The target is Mediator of RNA polymerase II transcription subunit 9 from Steinernema carpocapsae: MNQDLTNCDRQLEQIRSSVLALLQAFEKGTGAEVKIRLRNVDAVFTEIRKRGAQMKDLENSEEHQHEKIESLKRRIEKKDAFLDLLNKS

The starting design is an 82-residue minibinder with three helices: MSEEEEKEKLELALKAIKKAADIIELFAKKGEDGEKQAEELSDIIISIASRVAKIAKKNGAEKILSEILLILKKISSFSLNN

Predicted starting complex, target first:
Amino acid sequence: MNQDLTNCDRQLEQIRSSVLALLQAFEKGTGAEVKIRLRNVDAVFTEIRKRGAQMKDLENSEEHQHEKIESLKRRIEKKDAFLDLLNKS
Amino acid sequence: MSEEEEKEKLELALKAIKKAADIIELFAKKGEDGEKQAEELSDIIISIASRVAKIAKKNGAEKILSEILLILKKISSFSLNN
Repeated sequence: MNQDLTNCDRQLEQIRSSVLALLQAFEKGTGAEVKIRLRNVDAVFTEIRKRGAQMKDLENSEEHQHEKIESLKRRIEKKDAFLDLLNKS
Repeated sequence: MSEEEEKEKLELALKAIKKAADIIELFAKKGEDGEKQAEELSDIIISIASRVAKIAKKNGAEKILSEILLILKKISSFSLNN
């Protein structure tokens, strides 16, 4: 199992887990745990940045722009909930 | 427990969120697979940033809240106009 894209998916799961652990340490008030979790997050980010730098750049095309628009629609829906939270306060 | 300690923890969380935004920008400029991973990372970071923003609001950390909002706007622009 040595595919770069599969490794990136695994690293995204590692980021999710490590950043959530950092937030939980932050909420529970243990400063030492916060520093440990931040160090773990930083290590995973470094590995992901390294793989991202090796990926091929996207060539712009009308087909890719259309797919991009559909993807952006989904992201906007998720962000609307976050913006509503901020307006509510 | 102290207001000063909470602000220090919020600054650390903000630093991690800023690093994530840089990585999202990097992936957004890389092929179709990179854009997909940027979207997935964005989902993760938006969820975490929402929780940090709520804590910042409760603690009156308006500067940190403002910076989180700017980062979320920046992440959104990577996907829309880049």

The site is mostly helical. Hydrophobic target residues such as Leu12, Val19, Leu23, Phe26 and Phe45 lie among charged ones such as Asp9, Arg16, Asp42 and Arg49, with a loop at Met55 to Leu58. All structures and binding effects here, however believable, are computed rather than measured. Each step mutates the incumbent, the best binder so far, and is judged against it.

Q: In binder helix 2, Glu39 hydrogen-bonds to target Ser71 and rests against Arg75. In helix 3, Leu69 meets target Phe82 and Leu86. What do Glu39Pro and Leu69Ile do?

A: Computed binding holds level, and the starting design stays. Pro39 has no steady partner, Ile69 meets target Asn87, and binder Asp43 loses its salt bridge to target Lys78. These contacts may contribute little.

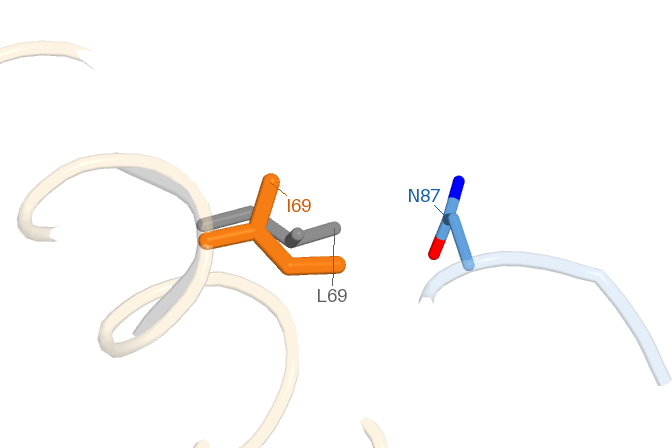
Leu69Ile beside target Asn87, with the old side chain gray, the new one orange and the target blue. The close-ups each come from a single predicted structure, whose polar contacts are dashed; the text counts only contacts that most of the models share.

Q: Binder Asp33, in helix 2, grazes target Leu5 and Met55, while Ser76, in helix 3, lies against target Lys79. How do Asp33Leu and Ser76Asp fare?

A: The predicted effect is negative, so both are dropped. The variant cannot be placed reliably on the target, leaving the cause unclear.

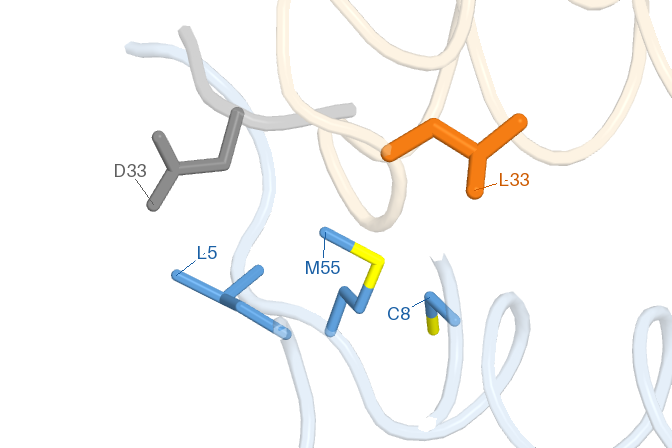
Asp33Leu overlaid on the incumbent's pose, near target Leu5, Cys8 and Met55.

Q: In binder helix 1, Ile23 touches target Phe45 and Arg49, and Phe27 sits against target Ile48, Gly52 and Met55. What follows from Ile23Ala and Phe27Tyr?

A: Computed binding goes down, and the incumbent stands. No trustworthy pose emerges. Alanine may remove useful packing, or tyrosine may push a hydroxyl into a nonpolar patch.

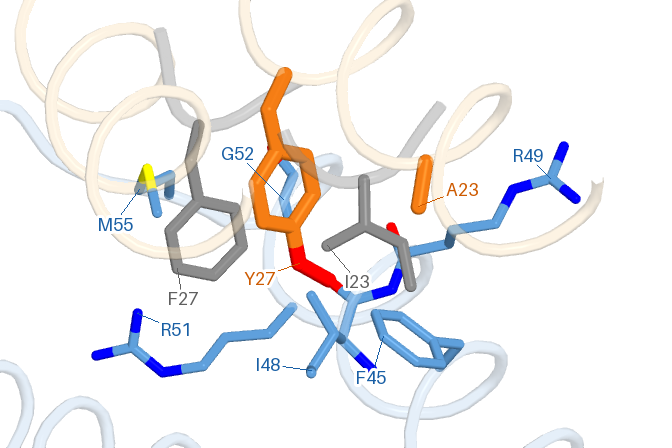
Phe27Tyr and Ile23Ala with target Phe45, Ile48, Arg49, Gly52 and Met55.

Q: Binder Lys9, in helix 1, leans on target Phe26 and hydrogen-bonds to the Gly29 backbone. Lys36, in helix 2, has no steady partner. What about Lys9Asn with Lys36Arg?

A: Computed binding goes up sharply, making this the incumbent. The pose shifts: Asn9 hydrogen-bonds to the backbone of target Gly31 and touches Val34, while binder Glu5 reaches target Gly31 and Ala32. The shorter amide may let helix 1 settle better. Arg36 finds no steady partner, though its contribution cannot be excluded.

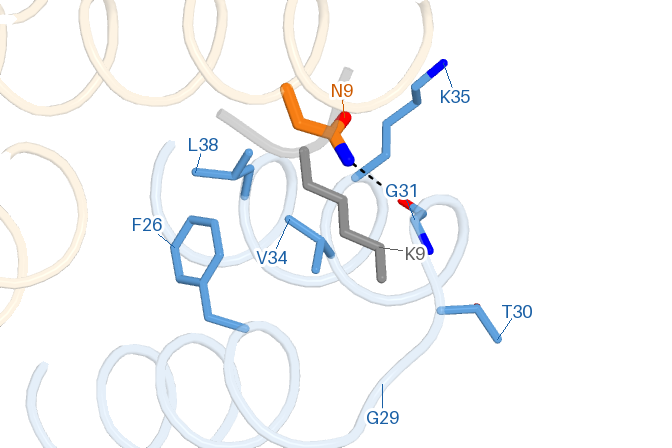
Lys9Asn among target Phe26, Gly29, Gly31 and Val34.

Q: Binder Lys19, in helix 1, forms a salt bridge with target Asp42, hydrogen-bonds to Thr46, and lies against Phe45 and the like-charged Arg49. Gln37, in helix 2, touches target Cys8. What comes of Lys19Phe and Gln37Ile?

A: The pair is expected to enhance affinity and is carried forward. Phe19 covers the same target residues, and Ile37 adds target Leu12. Extra hydrophobic packing and relief of charge repulsion plausibly outweigh the lost polar bonds.

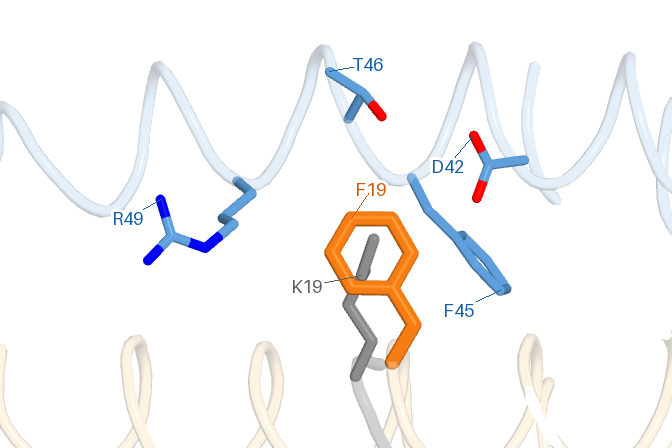
Lys19Phe with target Asp42, Phe45, Thr46 and Arg49.

Q: Along binder helix 2, Asp33 now rests on target Leu5, and Asp43 brushes target Lys78. Do Asp33Glu and Asp43Asn matter?

A: The predicted effect is neutral, and neither is kept. Neither new side chain holds a steady contact, suggesting that the old ones add little.

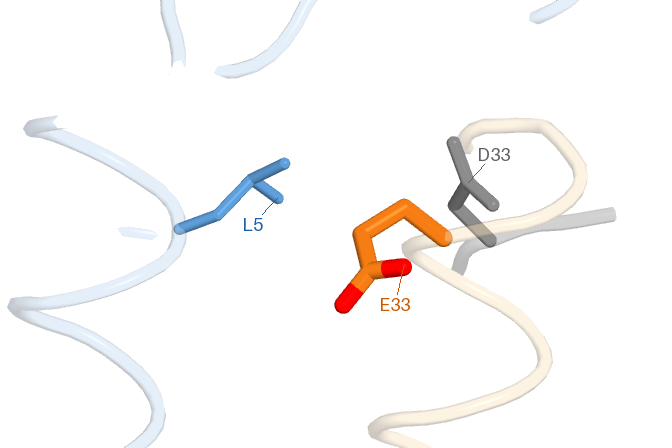
Asp33Glu near target Leu5.

Q: Binder Gly31, in a loop, just reaches target Leu58. Ile44, in helix 2, nestles against target Ile15, Arg16 and Val19. What happens with Gly31Phe and Ile44Arg?

A: Computed binding goes down steeply, and the pair is discarded. With no dependable pose, the reasons are tentative. Arginine would bring charge into hydrophobic packing beside target Arg16, and phenylalanine could strain a turn suited to glycine.

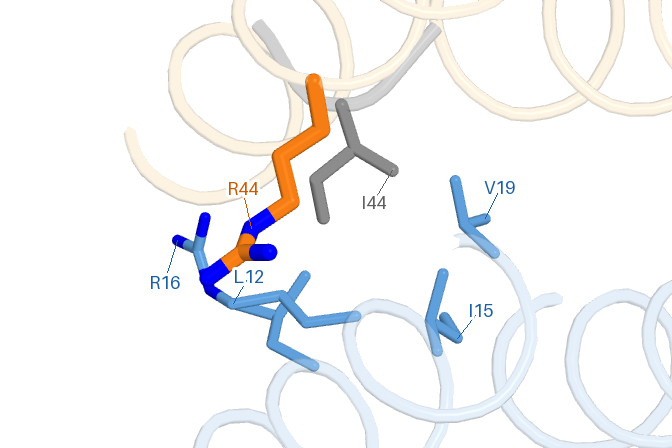
Ile44Arg overlaid on the incumbent's pose, with target Leu12, Ile15, Arg16 and Val19.

Q: Binder Lys29, in helix 1, skims target Asp57, and Ile46, in helix 2, has no lasting target contact. How do Lys29His and Ile46Leu compare?

A: Expected affinity is about the same, so the incumbent remains. His29 hydrogen-bonds to target Leu58 backbone to backbone, which needs no particular side chain. Leu46 stays unengaged.

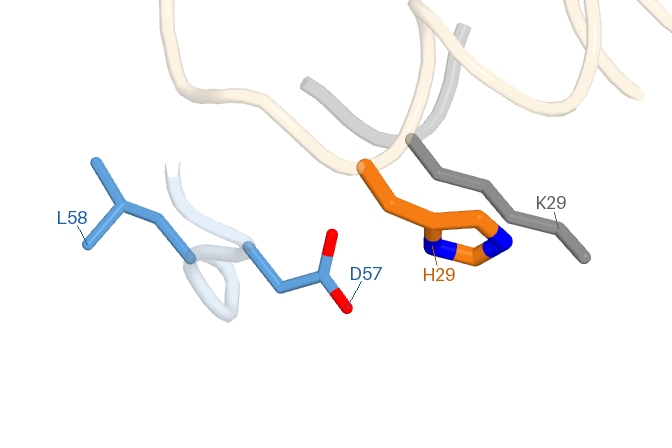
Lys29His beside target Asp57 and Leu58.

Q: Neither binder Glu32, in helix 2, nor Ile75, in helix 3, steadily touches the target. What is the effect of Glu32Pro and Ile75Ser?

A: Computed binding hardly moves, and both are left behind. Pro32 grazes target Leu58 and Glu67, and Ser75 grazes target Lys79. Proline is probably tolerated because it sits at the start of the helix.

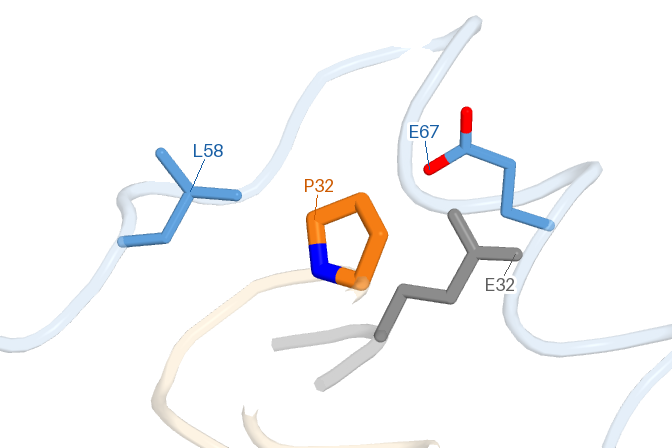
Glu32Pro near target Leu58 and Glu67.

Q: Binder Lys29 still skims target Asp57, and binder Glu32 still lacks a partner. What do Lys29Arg and Glu32Arg bring?

A: No real change in affinity is predicted, and the incumbent holds. Arg29 makes the backbone bond to target Leu58 seen with histidine, while Arg32 finds nothing steady. Both positions seem permissive.

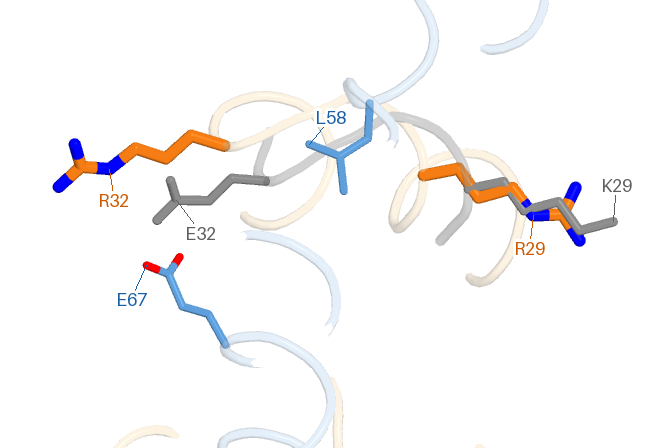
Glu32Arg and Lys29Arg with target Leu58 and Glu67.

Q: Binder Ala16, in helix 1, lightly touches target Leu38 and Phe45, as Ser47, in helix 2, does target Val19 and Leu23. Where do Ala16Leu and Ser47Asn lead?

A: Computed binding stays level, so neither is adopted. Leu16 meets target Leu38, Val41, Asp42 and Phe45, and Asn47 brushes target Leu23. Binder Glu8 and Asn9 lose their packing against target Lys35, which may offset the gain.

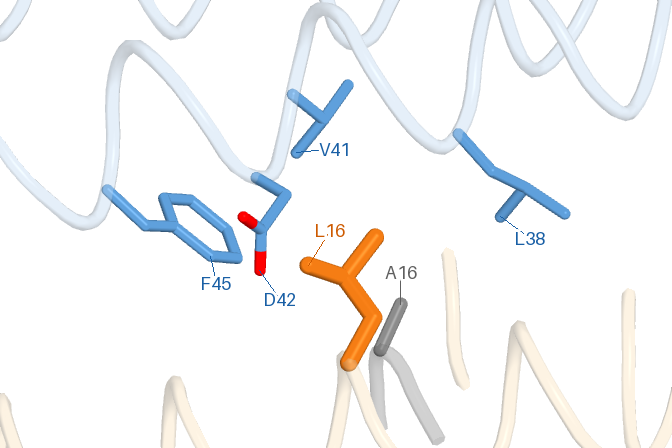
Ala16Leu among target Leu38, Val41, Asp42 and Phe45.

Q: Binder Ile48, in helix 2, contacts target Val19, and Leu80, in helix 3, contacts target Lys79. How do Ile48Leu and Leu80Ala turn out?

A: The predicted effect is positive, and this becomes the incumbent. Leu48 spans target Val19, Leu22 and Leu23, while Ala80 has no steady contact. Binder Asn9 gains a hydrogen bond to target Lys35, and binder Ala13 meets target Phe26. Leucine's shape may suit the hydrophobic patch, but neither mutation is tested alone.

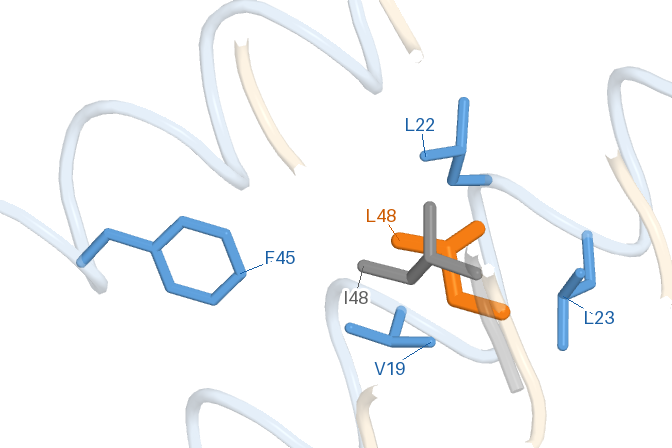
Ile48Leu with target Val19, Leu22, Leu23 and Phe45.

Q: Binder Glu40, in helix 2, lies on target Leu12, pairs with Arg16 and sits near the like-charged Asp9. Binder Leu48 covers target Val19, Leu22 and Leu23. What of Glu40Asp and Leu48Val?

A: Predicted affinity is much the same, and the incumbent is retained. Asp40 loses the salt bridge. Val48 keeps target Val19 and Leu23, so reaching Leu22 seems dispensable, although new binder contacts with target Phe26 may compensate.

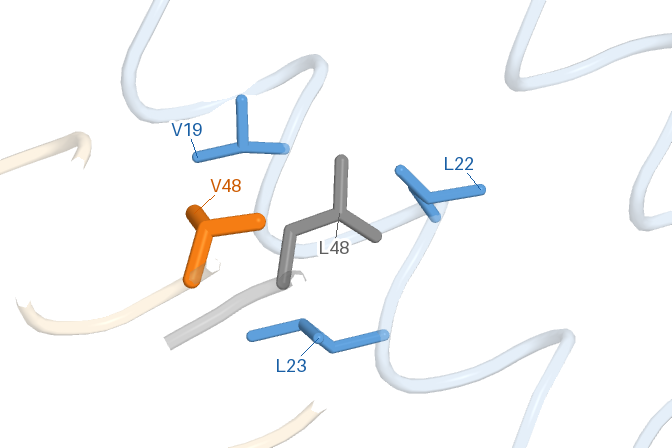
Leu48Val beside target Val19, Leu22 and Leu23.

Q: In binder helix 1, Leu26 touches target Gly52, while Lys30 hydrogen-bonds to the backbone of target Met55 and forms a salt bridge with Asp57. What results from Leu26Met and Lys30Leu?

A: The computed outcome is a draw, so neither is kept. Met26 adds target Arg49, and Leu30 rests on target Gly52 and Lys56. Packing apparently substitutes for the polar bonds.

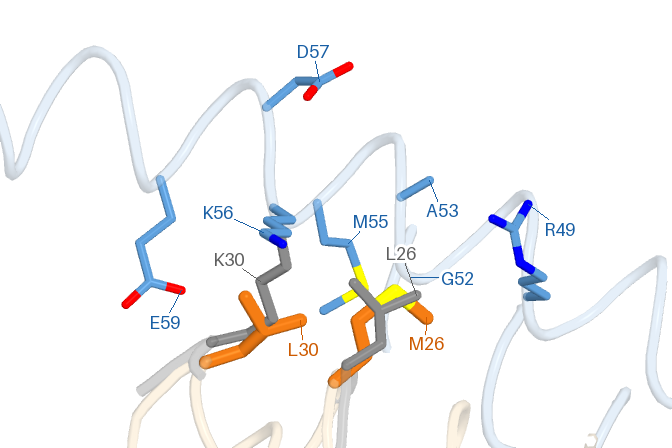
Lys30Leu and Leu26Met with target Arg49, Gly52, Met55, Lys56 and Asp57.

Q: Also in binder helix 1, Glu5 touches target Gly31, and Phe27 fits among target Cys8, Ile48, Gly52 and Met55. How does the design respond to Glu5Arg and Phe27Ala?

A: The pair is expected to reduce affinity greatly and is rejected. Its placement on the target is uncertain. Losing a ring that bridges separate stretches of the target is the likelier cause, consistent with the earlier decline involving Phe27Tyr, though both steps carry a second mutation.

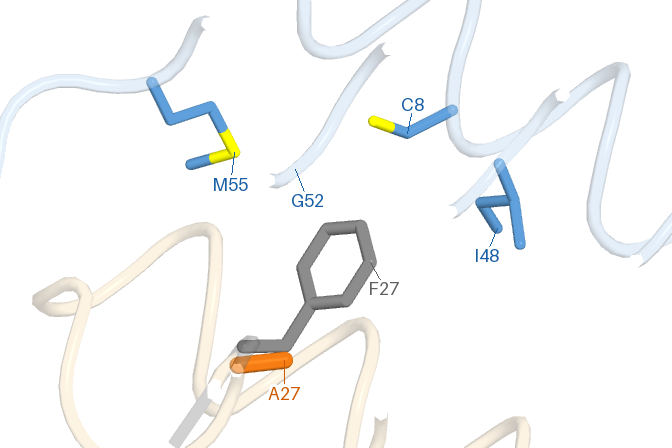
Phe27Ala overlaid on the incumbent's pose, with target Cys8, Ile48, Gly52 and Met55.

Q: Binder Glu5 rests on target Gly31, and binder Glu40 lies on target Leu12, between repelling Asp9 and attracting Arg16. What do Glu5Gln and Glu40Lys change?

A: Computed binding is essentially unchanged, and the incumbent stays. Gln5 keeps its contact, while Lys40 still covers target Leu12 and now pairs with Asp9. Having both charges nearby may explain why either sign is accepted.

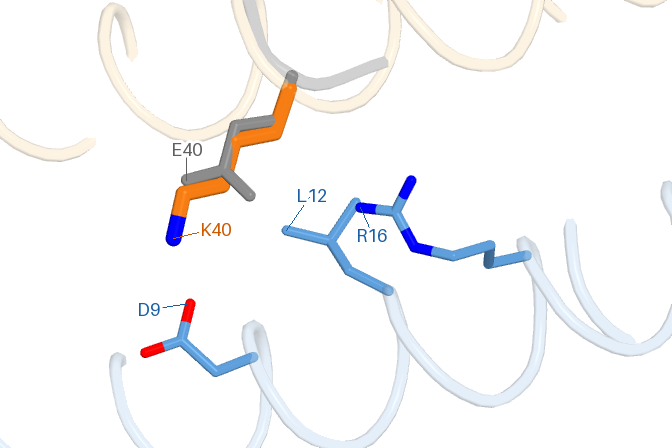
Glu40Lys with target Asp9, Leu12 and Arg16.

The best design overall carries Lys9Asn, Lys19Phe, Lys36Arg, Gln37Ile, Ile48Leu and Leu80Ala. Its modelled interface is confident, and its computed binding is far above that of the start.

Its sequence is: MSEEEEKENLELALKAIKFAADIIELFAKKGEDGERIAEELSDIIISLASRVAKIAKKNGAEKILSEILLILKKISSFSANN

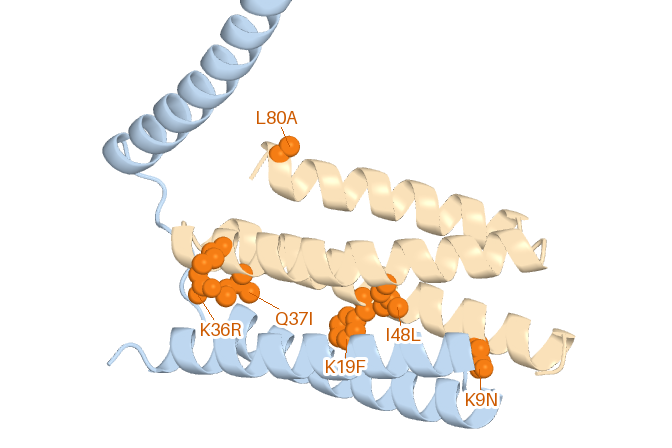
The final complex, with the target pale blue, the binder pale orange and the mutated side chains as orange spheres.

The predictions favor a hydrophobic face built from binder helices 1 and 2. On helix 1, that means an aromatic ring at 19 and an aliphatic side chain at 23, both against target Phe45 and Arg49, plus phenylalanine at 27 over target Gly52. On helix 2, it means aliphatic residues at 37, 41, 44 and 48, following the target helix from Cys8 to Leu23. A short polar side chain at binder position 9, able to bond to the target Gly31 backbone, accompanies the largest predicted gain. These preferences are inferred from contacts and paired mutations.

Binder positions 29, 30, 32 and 40 appear tolerant, and extra contacts alone do not guarantee higher computed binding. The predictions argue against shrinking or adding polarity to the hydrophobic face at 23, 27 and 44. They also suggest caution with Glu5Arg, Gly31Phe, Asp33Leu and Ser76Asp, each seen only in a pair that lowers computed binding.